Q: The target is 1-acyl-sn-glycerol-3-phosphate acyltransferase from Lactobacillales, possibly only one domain of it.
Target sequence: MFFSSLRLLVRLLVLLLNGRMTVVGKENLPKDDNYILIAPHRSWIDPVFLVLAASPKQFSFMAKKELFKNPAFRWLITKMNAFPVDRKNPGPSAIKTPVKILKETDLSLVIFPTGTRHSTELKGGAVTIAKMSKKPIIPVVYHGPYTFKDLLKRKPAIVRFGEPFMVERKLEGIKDTTAHYSERIQQAFNDLDAE
Starting binder, a nanobody: QVQLVQSGGGLVQAGGSLRLSCAASVRLSDIAEMGWYRQAPGKQRELVADILDDGDTYYADSGKGRFTISRDNAKNTVYLQMNRLKPEDTAVYYCHALEFQYVSQEAWGQGTQVTVSS

Co-folded model of the target and the binder:
């Protein structure tokens, strides 16, 4: 598979340029099922390290709709299992497509709900995707190089996987399930950031 | 945001049946989940039943075996058939929907009173 081959190449390059990354909590990743990684997006490098840390699992990504207009980029990101999304005005496919991928393939999903002014809606989208697909959410954080210079300076890279959880249809005493799980995701990020 | 218009409800004797209806202003294929909550006097609003876009249904224990949720895509309407009603089922029933486009914004119907006399 192209994804696995490219990941192996990138892993070797990162090992050469930056060294080994520290991975904490990899045992939290389901071994026999696909899942949803949700992470704060702090740099362009984050997805690279998350995918390397969660090897050998393969992932699908939401990518800006505009990236699919250029034929060369469209070919590459499609080979990397990306699908288009309009981040400004997301339509129903922003939920339906990832649900279909999670239910019909072995691909896991990576969602970055932060870094946009619509982060509340992106977290709600992730919660809805998890509810519809019936797949666990694993919060994850990355600390390390966030620029190419940092990478070459061999700054330490660490990925921390949090405890998996399912989105349930009913929670006792909770009137807004989406808001509840969105807060749970944020708390998990805060806890993982504190080590 | 979708508009939800409820109908049905009213007063019925214990053991009777009622059918609640909730019509949506959009196609049901644009709705990720739709169903009913209820709120009895002095209690919190609780989920009764819902149906997902793939047809998967959920029933709370309070109504399991007695209540049936169904949908009519042609009429953009979801139904809750309530059989063998008990006085404990007395509450205001609210239709609920979550559109795929607006997953952070739950939509609610106006509410309908169901009263089950002993």
């Amino acid at each position: 598979m192209f994804f696995s081959s490219l990941r192996l190449l990138v892993r070797l390059l990162v090992l050469l340029l930056n060294g080994r990354m520290t991975v904490v909590g990899k045992e939290n990743l389901p071994k026999d099922d696909n899942y949803i990684l949700i992470a704060p997006h702090r740099s362009w490098i984050d997805p690279v390290f998350l995918v390397l840390a969660a090897s050998p699992k393969q992932f699908s990504f939401m990518a800006k709709k505009e990236l699919f207009k250029n034929p060369a980029f469209r070919w590459l990101i499609t080979k990397m299992n990306a699908f288009p999304v309009d981040r400004k005005n997301p339509g129903p496919s922003a939920i339906k497509t990832p649900v279909k991928i999670l239910k019909e393939t072995d691909l896991s999903l990576v969602i970055f709900p932060t870094g946009t002014r619509h982060s509340t809606e992106l977290k709600g989208g992730a919660v809805t995707i998890a509810k519809m697909s019936k797949k666990p959410i694993i919060p994850v954080v990355y600390h390390g190089p966030y620029t190419f210079k940092d990478l070459l300076k061999r700054k330490p890279a660490i990925v921390r996987f949090g405890e998996p959880f399912m989105v349930e249809r009913k929670l006792e005493g909770i009137k807004d399930t989406t808001a509840h799980y969105s807060e749970r995701i944020q708390q998990a990020f805060n806890d993982l950031d504190a080590e | 945001q979708v508009q939800l218009v409820q109908s049905g409800g009213g007063l019925v004797q214990a053991g009777g049946s009622l059918r609640l209806s909730c019509a949506a202003s959009v196609r049901l294929s644009d709705i990720a989940e739709m169903g009913w909550y209820r709120q009895a006097p002095g209690k919190q609003r609780e989920l009764v039943a819902d149906i997902l876009d793939d047809g998967d249904t959920y029933y709370a224990d309070s109504g399991k075996g007695r209540f049936t949720i169904s949908r009519d895509n042609a009429k953009n309407t979801v139904y809750l058939q309530m059989n063998r009603l008990k006085p404990e089922d007395t509450a205001v029933y609210y239709c609920h929907a979550l559109e795929f486009q607006y997953v952070s914004q739950e939509a609610w119907g106006q509410g309908t009173q169901v009263t089950v006399s002993s």
Everything said here about structure or binding comes from a computer model judging predicted interfaces, not from an experiment.
Trial 1 makes S29N + L52K, one change in CDR1 and one in CDR2, counting residues straight along the chain. What do the old residues touch, and how does the pair fare?

A: The model finds no dependable placement for the starting binder, so neither S29 nor L52 can be given a contact. The pair is predicted to be harmful, and the parent sequence stays as it is. The variant has no dependable placement either, so the contacts don't explain the result. L52K does swap a greasy side chain for a charged one, but the two changes can't be separated.

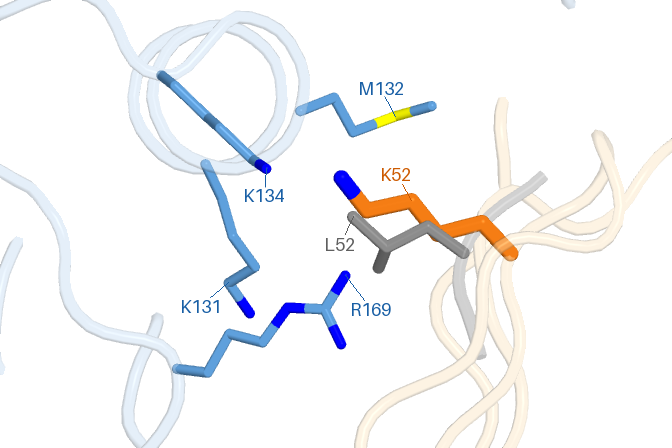
Close-up of L52K near target residues K131, M132, K134 and R169, with the old side chain gray, the new one orange and the target blue. Throughout, dashed lines are the polar contacts of just the one model drawn; the description keeps to bonds found in a majority of the models.

Q: Trial 2 is E99D, in CDR3. It keeps the negative charge and shortens the side chain. Does E99 have a known partner?

A: None, since the parent sequence still lacks a trusted pose. The change is inferior by the score and is dropped. No contacts appear with D99, so the reason stays open; all that can be said is that keeping the charge isn't enough to keep the ranking.

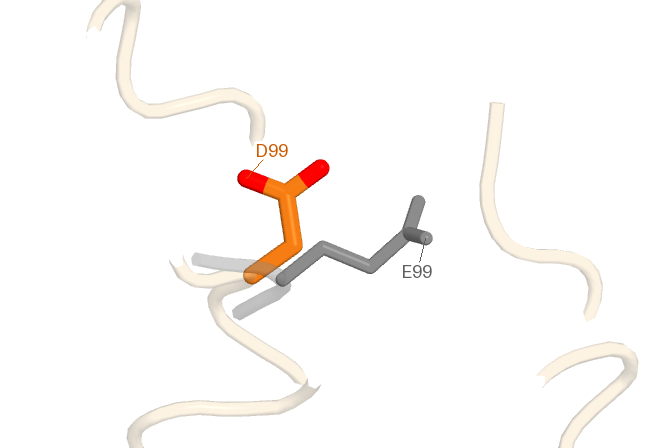
Close-up of E99D, with no target residue close enough to be drawn.

Q: Trial 3 is V103I, also in CDR3, one greasy side chain for a slightly larger one. What happens?

A: V103 has no assigned contact beforehand. The change is predicted to be harmless: the two designs rank about the same, and the parent sequence is kept. The pose remains unsettled with I103. The similar chemistry of valine and isoleucine may be why so little moves.

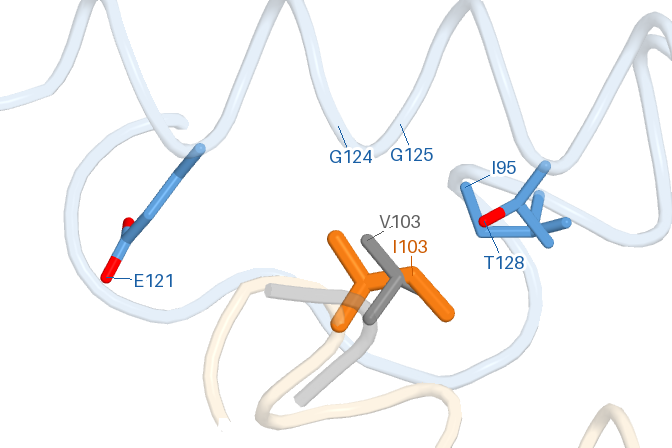
Close-up of V103I beside target residues I95, E121, G124, G125 and T128.

Q: Trial 4 is S104F, next door in CDR3. A small polar residue becomes a large aromatic one. Is that useful?

A: There is again no reliable contact for S104 to lose. By the score the change is inferior, and it isn't kept. F104 brings no trusted pose, so the contacts are silent on the cause; the added bulk may be unwelcome, but that is a guess.

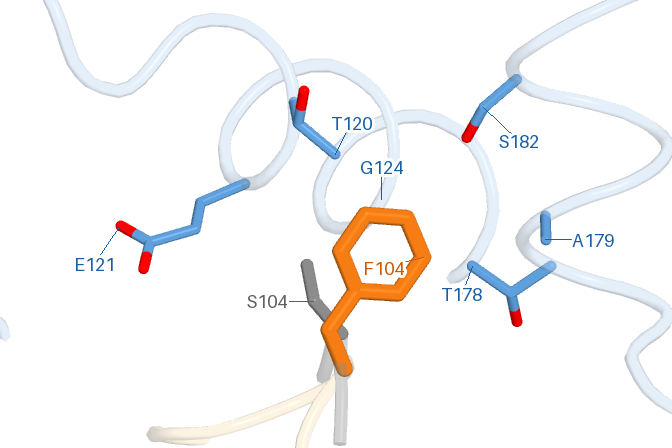
Close-up of S104F near target residues T120, E121, G124, T178, A179 and S182.

Q: Trial 5 joins D54N in CDR2 with V103P in CDR3. One removes a negative charge, and the other puts a compact, rigid residue where valine was. What does the model say?

A: Neither old residue has a contact that can be trusted. The pair is far superior by the score, and both changes are carried forward into a new parent sequence. A confident pose now appears. In it P103 lies against the target's I95, E121, G124 and G125, while N54 only grazes K103 and M132. Proline's small, nonpolar surface plausibly suits the spot beside I95 and the two glycines, but the trial doesn't show how much each change contributes.

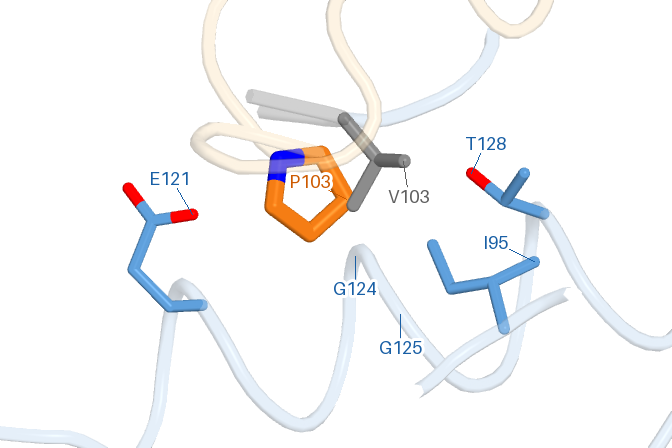
Close-up of V103P beside target residues I95, E121, G124, G125 and T128.

Q: Trial 6 is F100G in CDR3. In the new parent sequence, F100 rests on the target's P92, I95, K96 and M132. What if that side chain is removed?

A: It is predicted to be very harmful, and F100 stays. With G100 the confident pose is gone, so no new contacts can be listed. Glycine has no side chain to cover that largely greasy patch, which is the likely reason.

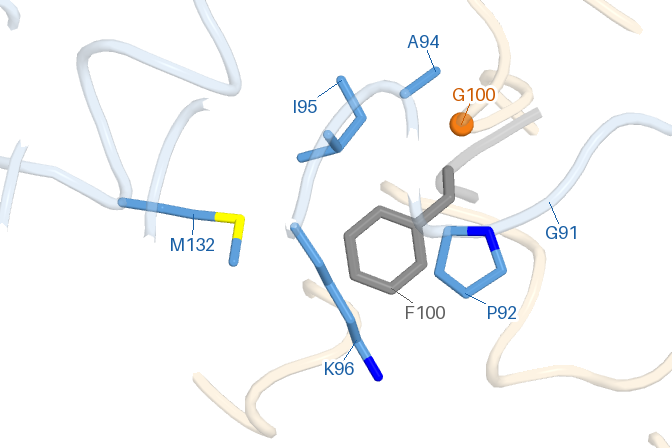
Close-up of F100G near target residues G91, P92, A94, I95, K96 and M132.

Q: Trial 7 is F100L, at the same position with the same four contacts at stake. Leucine is still greasy. Does it stand in for phenylalanine?

A: No: L100 is far inferior by the score, and the parent sequence is unchanged. The pose is lost here too. Since a greasy side chain alone doesn't suffice, the site probably needs the size or flat aromatic face of phenylalanine.

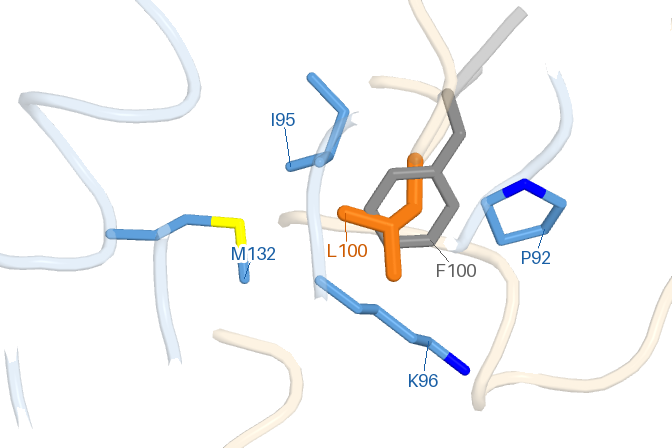
Close-up of F100L near target residues P92, I95, K96 and M132.

Q: Trial 8 is L98R, early in CDR3. L98 makes only slight contact with the target's T128 and T178. What does a long positive side chain do there?

A: This change is far superior by the score, so R98 joins the parent sequence. R98 forms a salt bridge with D176, and it hydrogen-bonds to T178 and lies against it. It also sits near K131, a like charge, which the other contacts seem to outweigh. Elsewhere, E46 gains a salt bridge with K170, L52 now covers K131, and N54 settles on M132. The likely gain is a charged partner for D176 that leucine couldn't offer.

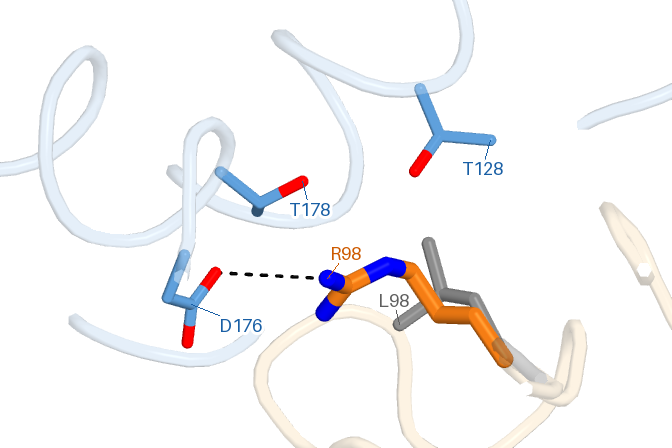
Close-up of L98R near target residues T128, D176 and T178.

Q: Trial 9 is P103G + E106A, both in CDR3. P103 rests on I95, E121, G124 and G125; E106 lies against D176 despite their matching charges. Can both be trimmed?

A: The pair is predicted to be very harmful and is rejected. G103 keeps just a slight touch on E121, and A106 has no steady contact. Y102 gains packing on G125, but the E46 salt bridge and the packing of L52 on K131 and N54 on M132 disappear. Lost side-chain surface is the likely cause, though the blame can't be divided between the two changes.

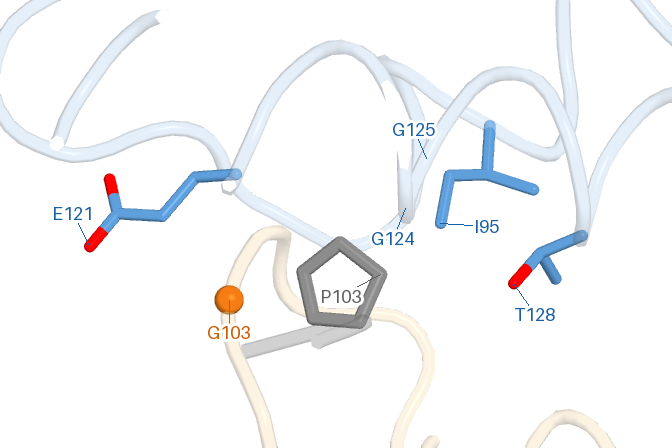
Close-up of P103G near target residues I95, E121, G124, G125 and T128.

Q: Trial 10 is Y58H in CDR2. Y58 lies across the target's R169 and K170. Is a smaller, more polar ring acceptable?

A: Histidine is inferior by the score here, and Y58 remains. H58 still covers R169 but no longer K170. Y37 gains a hydrogen bond to the backbone of K175, while E46 loses its salt bridge with K170 and E106 its packing on D176. The smaller ring probably covers too little of this surface.

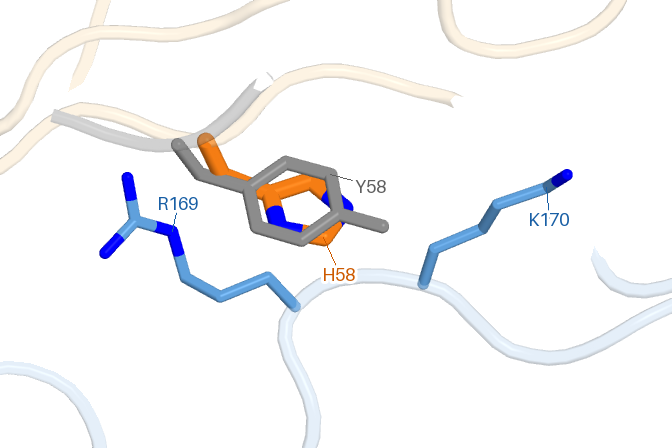
Close-up of Y58H beside target residues R169 and K170.

Q: Trial 11 is R98G. It strips away the side chain that holds D176 and T178 and sits near K131. How does the design respond?

A: Very badly, by prediction: the change is far inferior, and R98 is kept. The confident pose vanishes. Glycine can offer neither the positive charge nor the side-chain hydrogen bond, which fits the earlier result with leucine at this position.

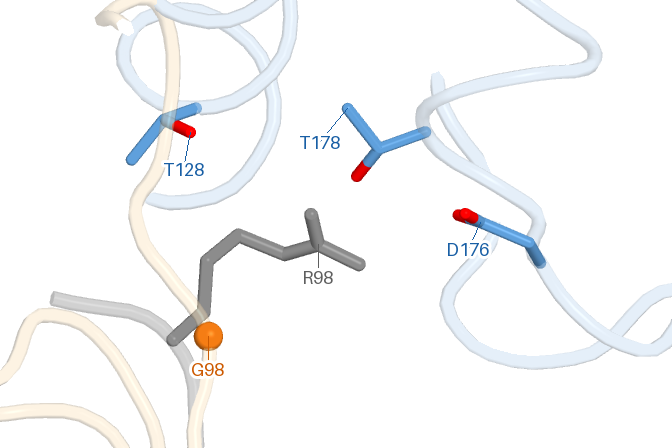
Close-up of R98G, laid onto the earlier design's pose, near target residues T128, D176 and T178.

Q: Trial 12 is D56S + P103K. D56, in CDR2, has salt bridges with K134 and R169 and a hydrogen bond from its backbone to R169. P103 has its usual place by I95, E121, G124 and G125. What follows?

A: The pair is predicted to be very harmful, so the parent sequence stands. No trusted pose is left. Serine can't replace the charge of D56, and lysine is long and charged where proline is compact and nonpolar. Either could be to blame.

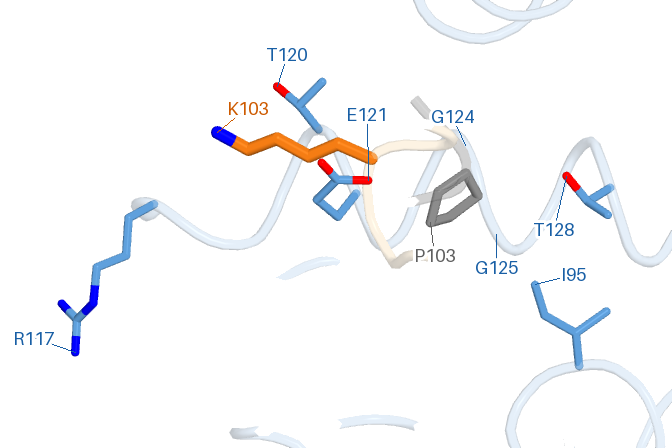
Close-up of P103K, laid onto the earlier design's pose, near target residues I95, R117, T120, E121, G124, G125 and T128.

Q: Trial 13 is D30N + D53L. D30, in CDR1, just grazes P92; D53, in CDR2, has a salt bridge with K96. Could leucine do better next to M132?

A: The pair is far inferior by the score and isn't kept. L53 does pack on K96 and M132, and N30 touches nothing steadily. F100 also reaches G91, and Q101 hydrogen-bonds to the backbone of P90. Against that, S29 loses its backbone hydrogen bond to K96, L47 its packing on K170, and R45 its closeness to K175, a like charge. Losing the salt bridge to K96 probably matters, but the changes came together.

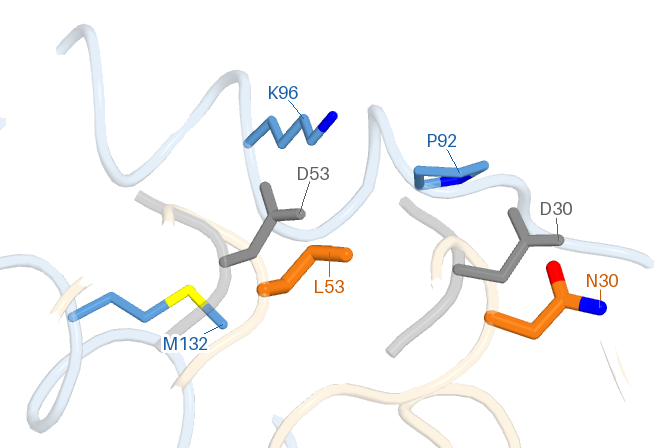
Close-up of D53L and D30N near target residues P92, K96 and M132.

Q: Trial 14 is P103E, this time alone. The proline still rests on I95, E121, G124 and G125. Does a negative charge fit?

A: It is predicted to be very harmful, and P103 stays. The confident pose is lost. A charged side chain suits this mostly nonpolar spot poorly, and E121 nearby carries the same charge.

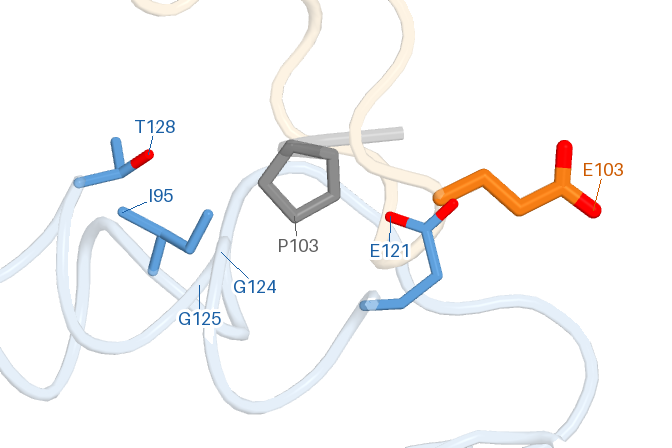
Close-up of P103E, laid onto the earlier design's pose, near target residues I95, E121, G124, G125 and T128.

Q: Trial 15 is S104D. S104 packs on T120 and E121, and hydrogen-bonds to E121 through both its backbone and its side chain. What does aspartate do?

A: It is inferior by the score, so the parent sequence holds. D104 still packs on T120 and E121, but both hydrogen bonds are gone and two negative charges now sit close together. P103 also loses I95, and Q105 its hydrogen bond to E121. Repulsion from E121 is the likely reason.

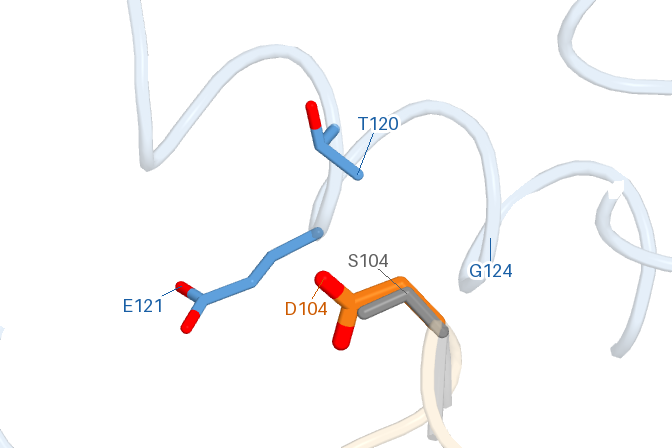
Close-up of S104D near target residues T120, E121 and G124.

Q: Which design is best overall, then?

A: It is the start with D54N, V103P and L98R, ranked far above the starting sequence and given a confident predicted interface.
Best design: QVQLVQSGGGLVQAGGSLRLSCAASVRLSDIAEMGWYRQAPGKQRELVADILDNGDTYYADSGKGRFTISRDNAKNTVYLQMNRLKPEDTAVYYCHAREFQYPSQEAWGQGTQVTVSS

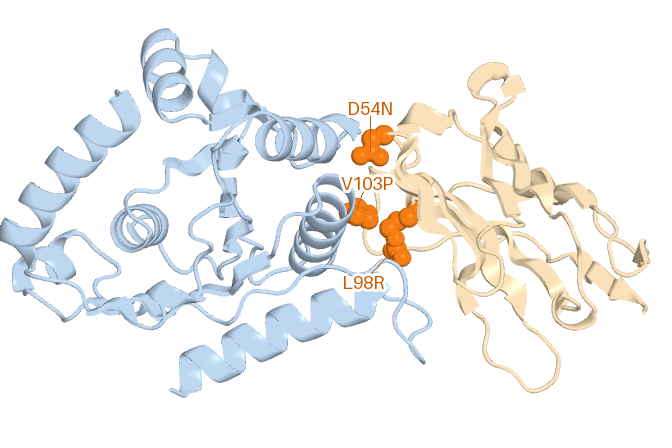
The whole final complex, target pale blue and binder pale orange, with the side chains that differ from the start as orange spheres.

Q: What does this target want from a binder?

A: The predictions favor three things.

First, a compact CDR3 contact surface. Position 100 wants phenylalanine against P92, I95, K96 and M132; leucine and glycine both fail. Position 103 favors proline by I95, G124 and G125. Glutamate alone fails there, while glycine and lysine failed only alongside other changes. Position 104 favors small, uncharged serine beside E121, not aspartate; phenylalanine also ranked worse, though before any pose was settled.

Second, a positive charge at position 98 for D176, with a hydrogen bond to T178. Neither leucine nor glycine replaces arginine.

Third, negative charges facing the target's many lysines and arginines: E33 to K131, E46 to K170, D50 to R169, D53 to K96, and D56 to K134 and R169. Only D53 and D56 were changed, each within a pair, so their own weight is unproven. Among these charges, Y58 should stay broad and aromatic over R169 and K170, and L52 packs on K131, M132 and R169. N54 hydrogen-bonds to the backbone of M132, but its benefit was never separated from that of P103.

What to avoid is trimming F100 or R98, putting a negative charge next to E121, or giving up an acidic partner of a lysine for grease without testing that change alone.